# Reshaping a minibinder for a ParB/Sulfiredoxin domain

The target was a ParB/Sulfiredoxin domain-containing protein from Pseudomonadota, and the starting design was an 80-residue minibinder. All structures and binding outcomes here were computed, not measured in an experiment.

Target sequence: MQTIYTIHAPDSEKLEHVIAEMRERGAPTIRVVDCGDFFMALEGSHRVPAAAVLGITPTLVVLEQDDLVDADSLDWQDYLQAGQQYTAAELAGEVRGHGNCSYSFDKL

Starting design: SHHLKGMSPAGKREYIFERFIRHTLQFVKSVESTFHVYALFSKRNGGLSERQLREAIQNILNHIRDFRRKVEELLELLAQ

This is the structural model for those sequences.
């Protein structure tokens, strides 16, 4: 069992479109940060819940702790300082108190 | 934050109020979105499992916690 958090809830109309597209294309590939008890998705606020609804396990790309992420590349403006780079380890620390949506998946 | 430096007290209050509105609207949308996701689960499965219901409730609690934290930060900013 894998738990994946997303920081944003999906937009309902877009989620329906992503579900329809995913039926055709299969499992998404999602970049994640390892938070110990769960993974935090850097992307896929729609693809992760769509996969959960369809019972499809995403393929995870787990960042290494020292990998750098530009805050401006993420839709996390309420949680990160604009213009800064964060390590994956720093992102893991930032999101443990802020994970908003969780979805459970079977391991591949 | 950088936005408040050099700002008049009235400008600061206006900034904080606009952020409060945005956070509140985000919270409402997040709750609605969670209900939509679990309605889709229910439609596919002929109801919600215990695990899915627990996840839905926990996601709502997470939205509340996130909203509370954001609003508390605005109160702290107002006190500066």
């Amino acid at each position: 069992m894998q738990t994946i958090y997303t920081i944003h809830a999906p937009d309902s109309e877009k989620l329906e479109h992503v579900i329809a597209e995913m039926r055709e294309r299969g499992a998404p590939t999602i970049r994640v940060v390892d938070c110990g008890d769960f993974f935090m998705a850097l992307e896929g606020s729609h693809r992760v819940p769509a996969a959960a609804v369809l019972g499809i396990t995403p393929t995870l790309v787990v960042l290494e702790q020292d990998d750098l992420v530009d805050a401006d590349s993420l839709d996390w403006q309420d949680y990160l300082q604009a213009g800064q780079q964060y390590t994956a380890a720093e992102l893991a620390g930032e999101v443990r108190g802020h994970g908003n949506c969780s979805y459970s998946f079977d391991k591949l | 934050s950088h936005h408040l430096k050099g700002m008049s007290p009235a400008g600061k209050r206006e900034y904080i109020f606009e952020r409060f509105i945005r956070h509140t609207l985000q919270f409402v949308k997040s709750v609605e979105s969670t209900f939509h996701v679990y309605a889709l689960f229910s439609k596919r499965n002929g109801g919600l499992s215990e695990r899915q219901l627990r996840e839905a409730i926990q996601n709502i609690l997470n939205h509340i916690r996130d909203f509370r934290r954001k609003v508390e930060e605005l109160l702290e900013l107002l006190a500066q």

The binder lay against the target with two helices. On helix 1, Ser33, His36, Leu40, Phe41 and Arg44 covered a surface running from the target's Pro10 to its Val53 and Leu54. On helix 2, Glu55, Asn59, Asn62, His63 and Asp66 followed the target strand from Asn100 to Ser104. The binder's Arg22 and Lys70 both reached Asp78 in a target loop.

Each trial made one or two replacements in the parent, meaning the best design up to that point.

## Trial 1: Lys70 to Tyr

Upon changing Lys70 to Tyr, the complex was predicted to form less readily, and the parent stayed. Lysine had made a salt bridge with target Asp78 and a hydrogen bond to target Tyr79. The variant could not be placed reliably, but losing a positive charge beside an aspartate is a plausible cost.

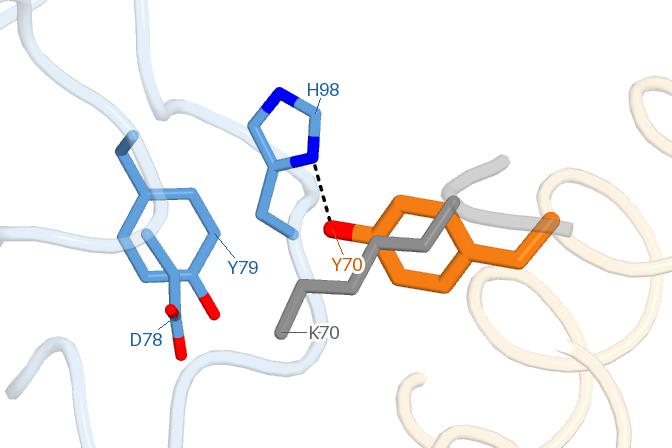
Lys70 to Tyr, with the old side chain in gray, the new one in orange, and target Asp78, Tyr79 and His98 in blue. In every panel, a dashed line is a polar contact in that particular model; the discussion ignores those that don't recur across predictions.

## Trial 2: Arg51 to Lys and Glu55 to Ser

The variant with Arg51 to Lys and Glu55 to Ser was predicted to bind less tightly than the parent and was dropped. Arg51 had only grazed target Ser104, whereas Glu55 had hydrogen-bonded to its backbone and side chain. Serine may be too short to do likewise, though the new arrangement was uncertain and neither replacement was tested alone.

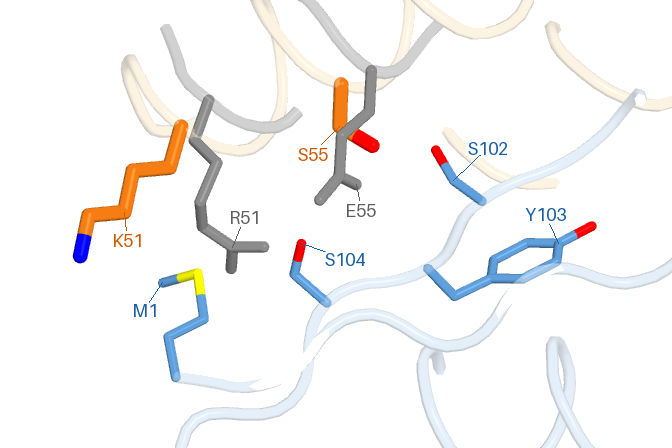
Arg51 to Lys and Glu55 to Ser, with target Met1, Ser102, Tyr103 and Ser104.

## Trial 3: Asn59 to Phe

Judged against the parent, Asn59 to Phe greatly diminished predicted binding and was discarded. Asparagine had rested on target Cys101 and hydrogen-bonded to the backbone and side chain of target Ser102. No dependable placement emerged, but a bulky phenyl ring cannot supply those bonds and might crowd the strand.

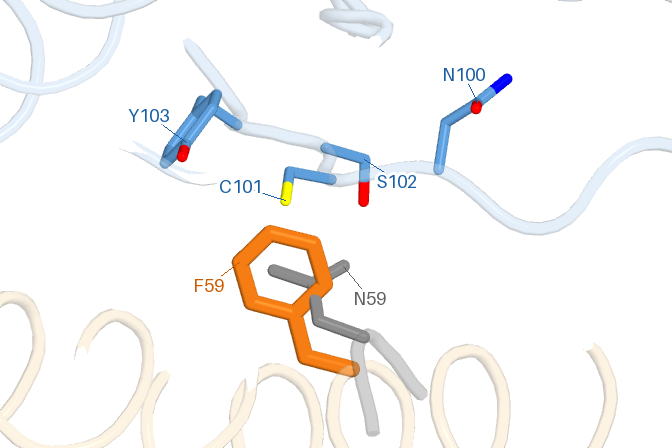
Asn59 to Phe beside target Asn100 through Tyr103.

## Trial 4: Leu40 to Val and Asp66 to Ile

With Leu40 to Val and Asp66 to Ile, the modelled complex formed less readily, so neither was kept. Leu40 had lain against target Glu16 and Val53, while Asp66 had hydrogen-bonded to target Tyr79. The variant's position was unclear, and either valine's shorter reach or isoleucine's lack of polarity could be responsible.

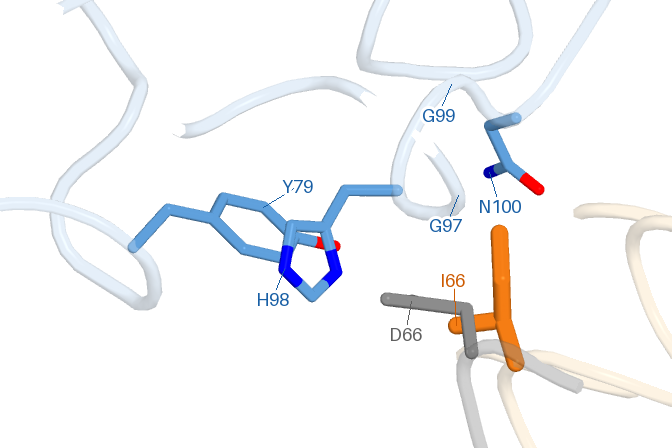
Asp66 to Ile near target Tyr79 and Gly97 through Asn100.

## Trial 5: Phe41 to Asn

The Phe41 to Asn variant was predicted to bind less tightly than the parent and was set aside. The ring had covered target Ala52 and Val53, but asparagine reached only Val53. Despite some new contacts along helix 2, a smaller, polar side chain seemed a poor match for this hydrophobic patch.

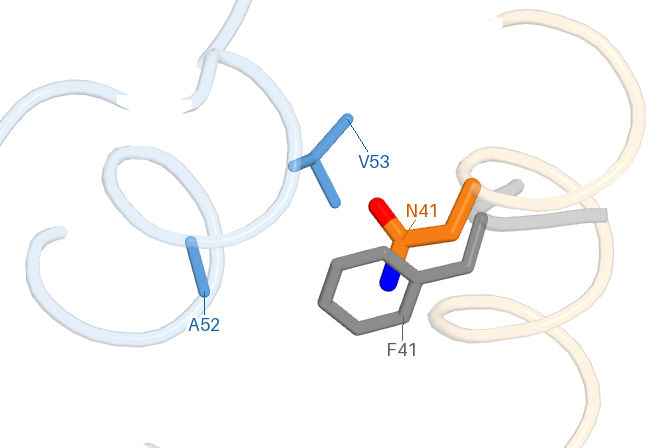
Phe41 to Asn beside target Ala52 and Val53.

## Trial 6: Arg44 to Glu

Relative to the parent, Arg44 to Glu improved predicted binding and was carried forward. Arginine had hydrogen-bonded to the backbone of target Val53, but sat close to the target's positively charged Arg23. Glutamate gave up that bond and formed a salt bridge with Arg23, probably turning repulsion into attraction. The binder's Val37 and Leu40 also gained contact with target Pro10 and Leu15, respectively.

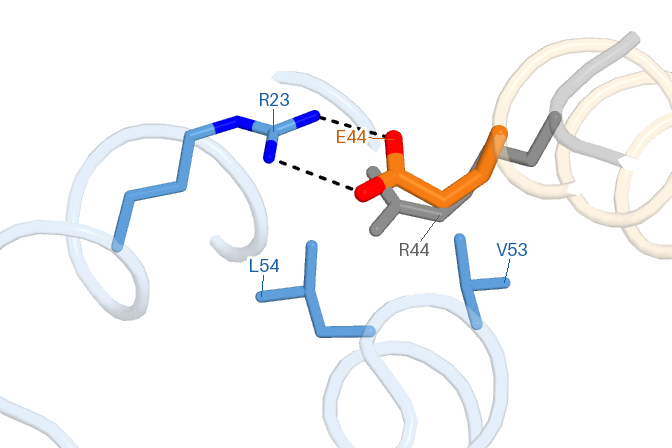
Arg44 to Glu with target Arg23, Val53 and Leu54.

## Trial 7: Lys29 to Glu

Upon changing Lys29 to Glu, the complex was predicted to form about as readily, and the parent stayed. Lysine had only brushed target Asp11, and glutamate found no lasting partner. This charge was perhaps too peripheral to matter.

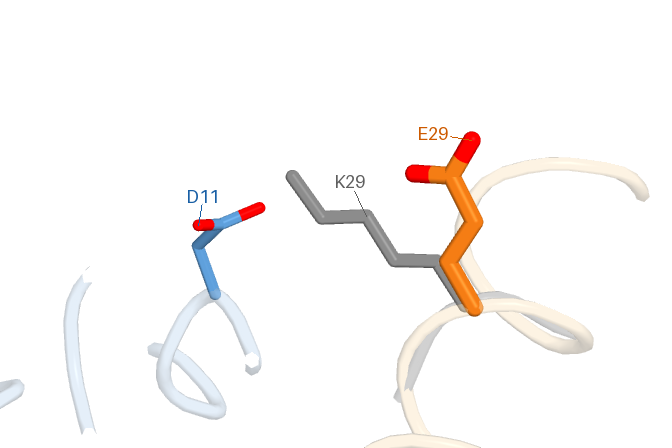
Lys29 to Glu near target Asp11.

## Trial 8: Val28 to Pro

The Val28 to Pro variant was predicted to bind more tightly and became the parent. Neither residue made steady contact with the target, although the binder's Asn62 and Arg65 gained hydrogen bonds to target Asn100. Proline often bends helices and may have adjusted helix 1, but the contacts do not establish a cause.

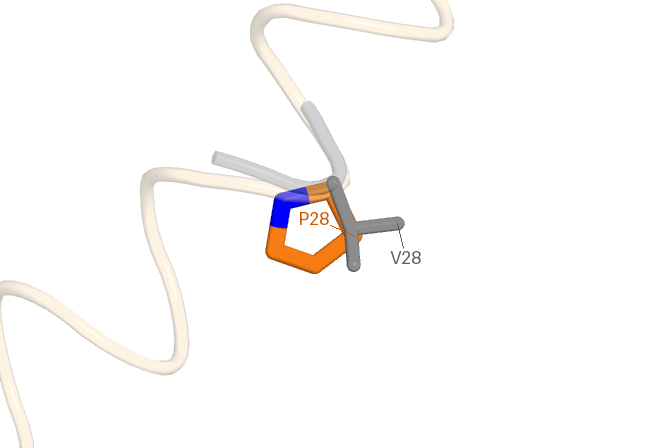
Val28 to Pro, with no target residue close enough to draw.

## Trial 9: Val37 to Trp and Arg65 to Thr

Judged against the parent, Val37 to Trp with Arg65 to Thr left predicted binding about the same, and neither was kept. Valine had touched target Pro10, while tryptophan reached target Leu15, Pro49, Ala52, Val53 and Tyr103. Threonine lost the arginine's hydrogen bonds to target Gly97, Gly99 and Asn100. A gain and a loss may have cancelled.

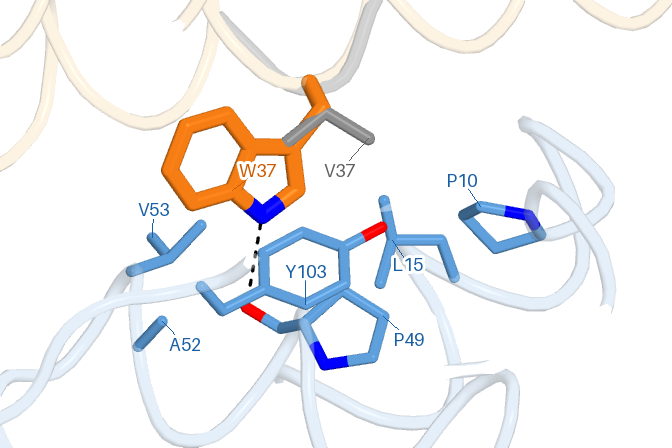
Val37 to Trp among target Pro10, Leu15, Pro49, Ala52, Val53 and Tyr103.

## Trial 10: Asp66 to Ser

After Asp66 to Ser, the modelled complex formed about as readily, leaving the parent in place. Aspartate had hydrogen-bonded to target Tyr79 and Asn100, and serine held only Asn100. A small polar group appeared sufficient here, even without a charge.

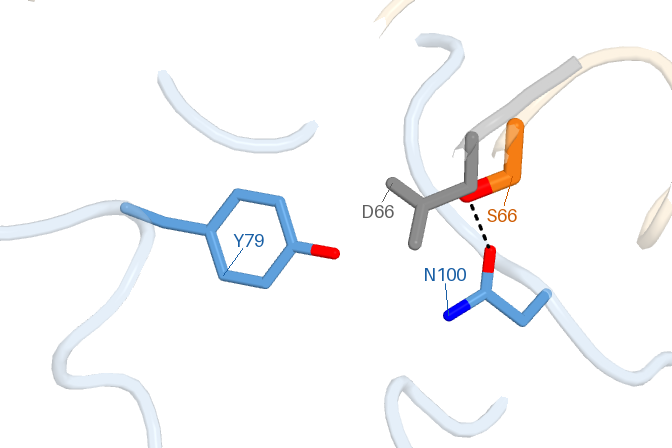
Asp66 to Ser beside target Tyr79 and Asn100.

## Trial 11: Phe17 to Leu

The Phe17 to Leu variant was expected to bind about as tightly as the parent and was not adopted. Neither side chain engaged the target from this helix 1 position, which fits the lack of effect.

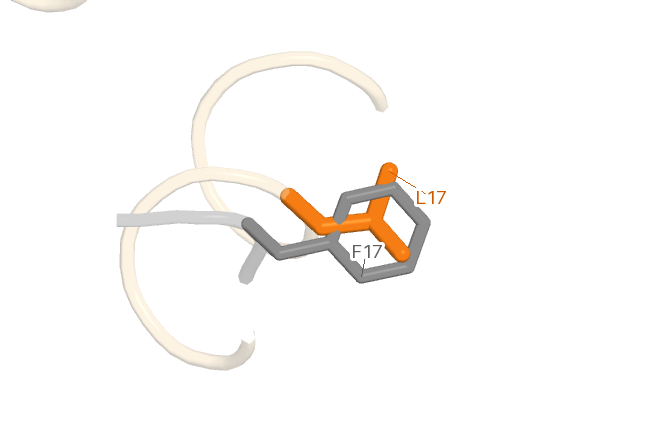
Phe17 to Leu, with no target residue in drawing range.

## Trial 12: Glu44 to Arg

Compared with the parent, Glu44 to Arg diminished predicted binding, so glutamate stayed. Arginine still touched target Val53, but the salt bridge to target Arg23 disappeared, as did the contacts that the binder's Val37 and Leu40 had gained. This reversal supported the charge explanation from trial 6.

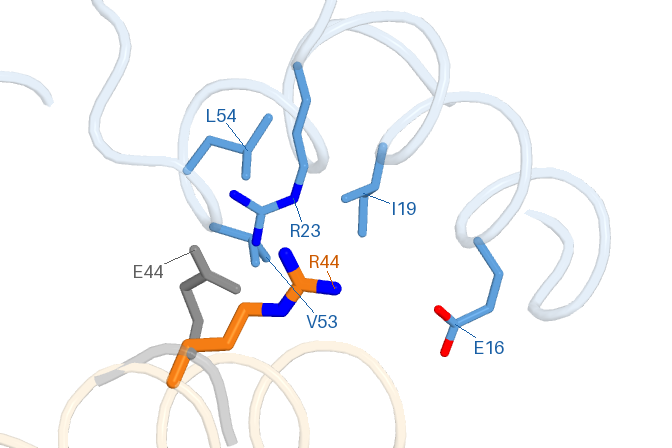
Glu44 to Arg with target Glu16, Ile19, Arg23, Val53 and Leu54.

## Trial 13: Arg69 to Glu

Upon changing Arg69 to Glu, the complex was predicted to form about as readily, and the parent was retained. Arginine had leaned on target His98 and hydrogen-bonded to it, whereas glutamate hardly reached it. That loop contact apparently contributed little.

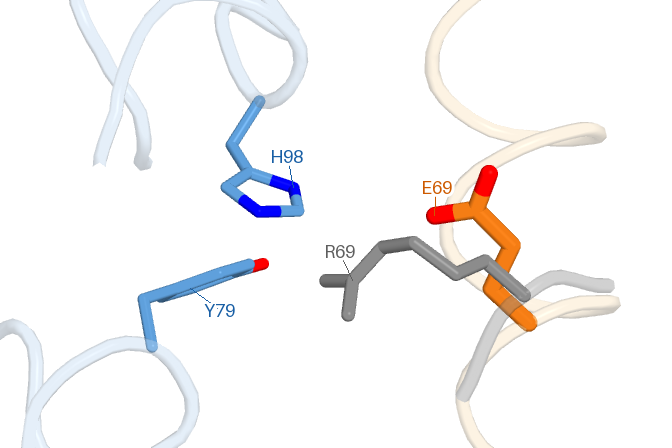
Arg69 to Glu near target Tyr79 and His98.

## Trial 14: Phe17 to Arg and Ser30 to Tyr

The variant with Phe17 to Arg and Ser30 to Tyr was predicted to bind more tightly and became the parent. Serine had merely skimmed target Ala9. Tyrosine settled against target His8, Ala9 and Asn100 and hydrogen-bonded to His8, while binder position 17 still had no steady partner. The ring's longer reach is a tempting explanation, but neither replacement was tested alone.

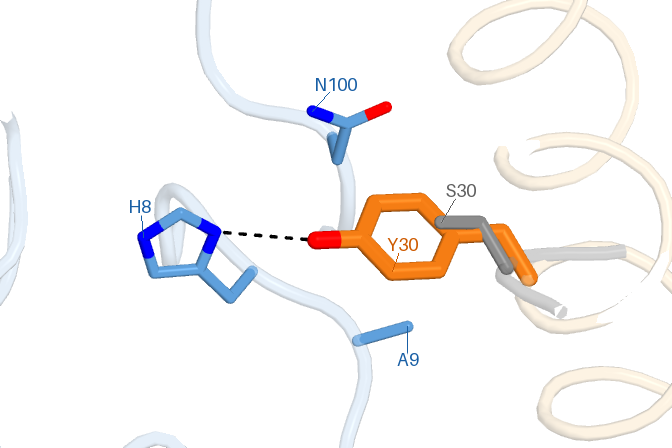
Ser30 to Tyr beside target His8, Ala9 and Asn100.

## Trial 15: Tyr15 to Trp

Judged against the parent, Tyr15 to Trp made no clear difference to predicted binding and was left out. Neither ring held on to the target, and a new contact between binder His2 and target Gln81 brought no evident benefit.

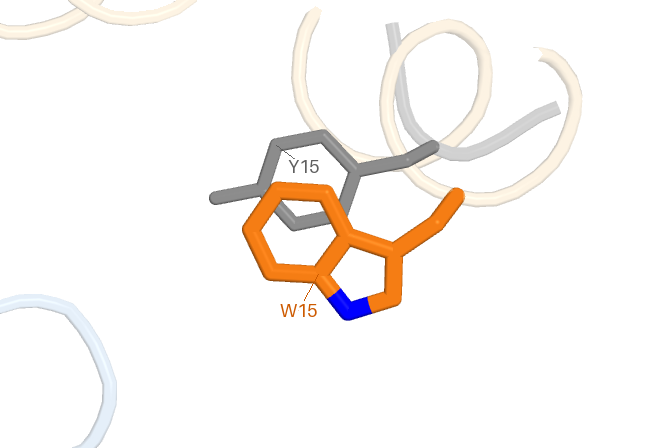
Tyr15 to Trp, with no target residue near enough to show.

## Trial 16: Ser1 to Asn

With Ser1 to Asn, the modelled complex formed about as readily, and serine stayed. This exchange of polar residues at the tip of the binder involved no stable target contact before or after.

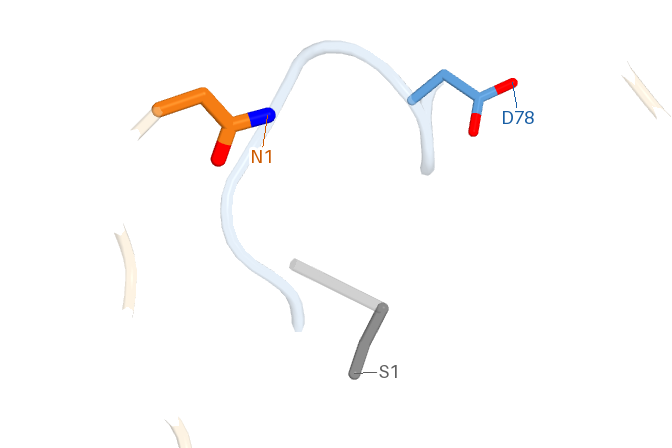
Ser1 to Asn with target Asp78, the old binder overlaid on the new pose.

## Trial 17: Gly47 to Ser

The Gly47 to Ser variant was predicted to bind about as tightly as the parent and was not kept. Neither residue engaged the target, and the loop between the binder's helices seemed to tolerate a small side chain.

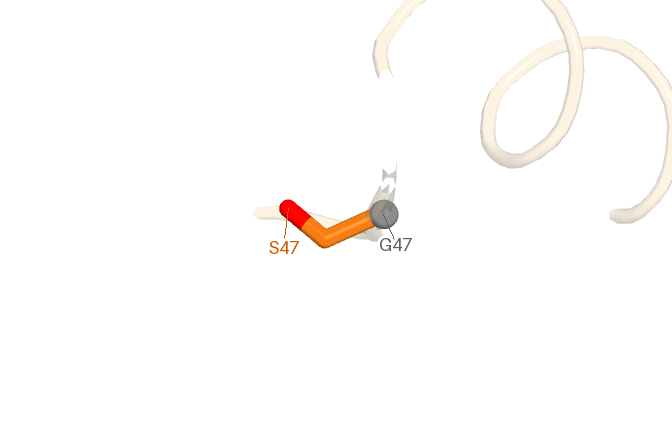
Gly47 to Ser, with no target residue close enough to appear.

## Trial 18: Arg22 to Tyr and Lys70 to Ile

Relative to the parent, Arg22 to Tyr with Lys70 to Ile sharply diminished predicted binding, and both were discarded. Each original residue had formed a salt bridge with target Asp78. Tyrosine still touched and hydrogen-bonded to it, but isoleucine lost hold of both target Asp78 and Tyr79. Removing the positive charges probably hurt, in line with trial 1, though each replacement's share is unknown.

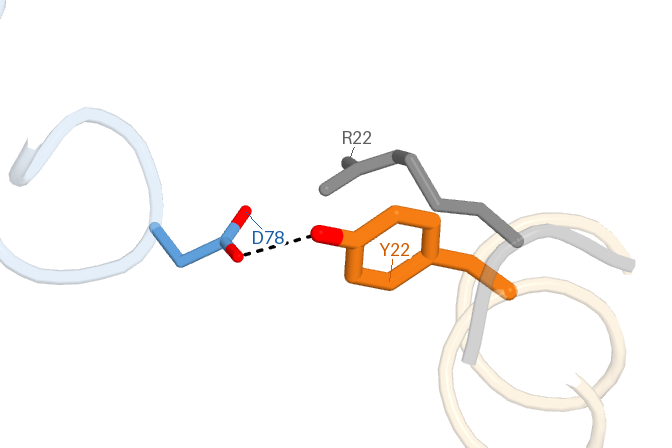
Arg22 to Tyr beside target Asp78.

## What this target wants from a binder

The best design came from trial 14 and combined Phe17 to Arg, Val28 to Pro, Ser30 to Tyr and Arg44 to Glu. Its predicted binding was far better than the starting design's, and its interface was modelled with confidence.

Final design: SHHLKGMSPAGKREYIRERFIRHTLQFPKYVESTFHVYALFSKENGGLSERQLREAIQNILNHIRDFRRKVEELLELLAQ

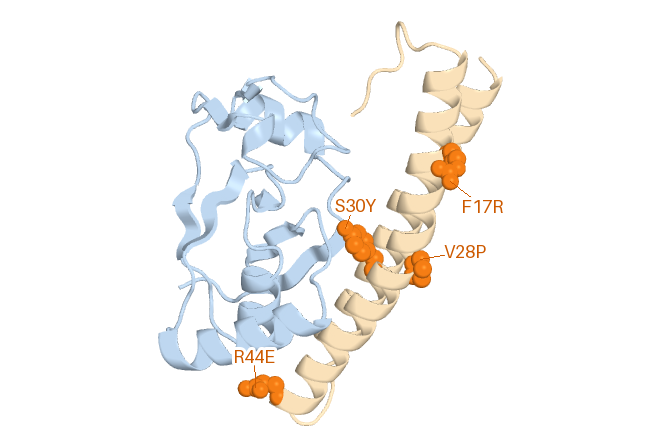
The final complex, with the target in pale blue, the binder in pale orange, and side chains that differ from the start as orange spheres.

The predictions favored complementary charges: glutamate at binder position 44 facing target Arg23, and positive side chains at 22 and 70 facing target Asp78. Along the target strand they favored hydrogen-bonding partners, especially the binder's Asn59 and probably Glu55, while position 66 accepted either aspartate or serine. Over target Ala52 and Val53 they preferred a large hydrophobic residue, the binder's Phe41. They also favored proline at binder position 28, for unclear reasons, and tyrosine at 30 together with arginine at 17.

By the same predictions, a binder should avoid arginine at 44, a bulky nonpolar ring at 59, a small polar residue at 41, and the loss of positive charge beside target Asp78.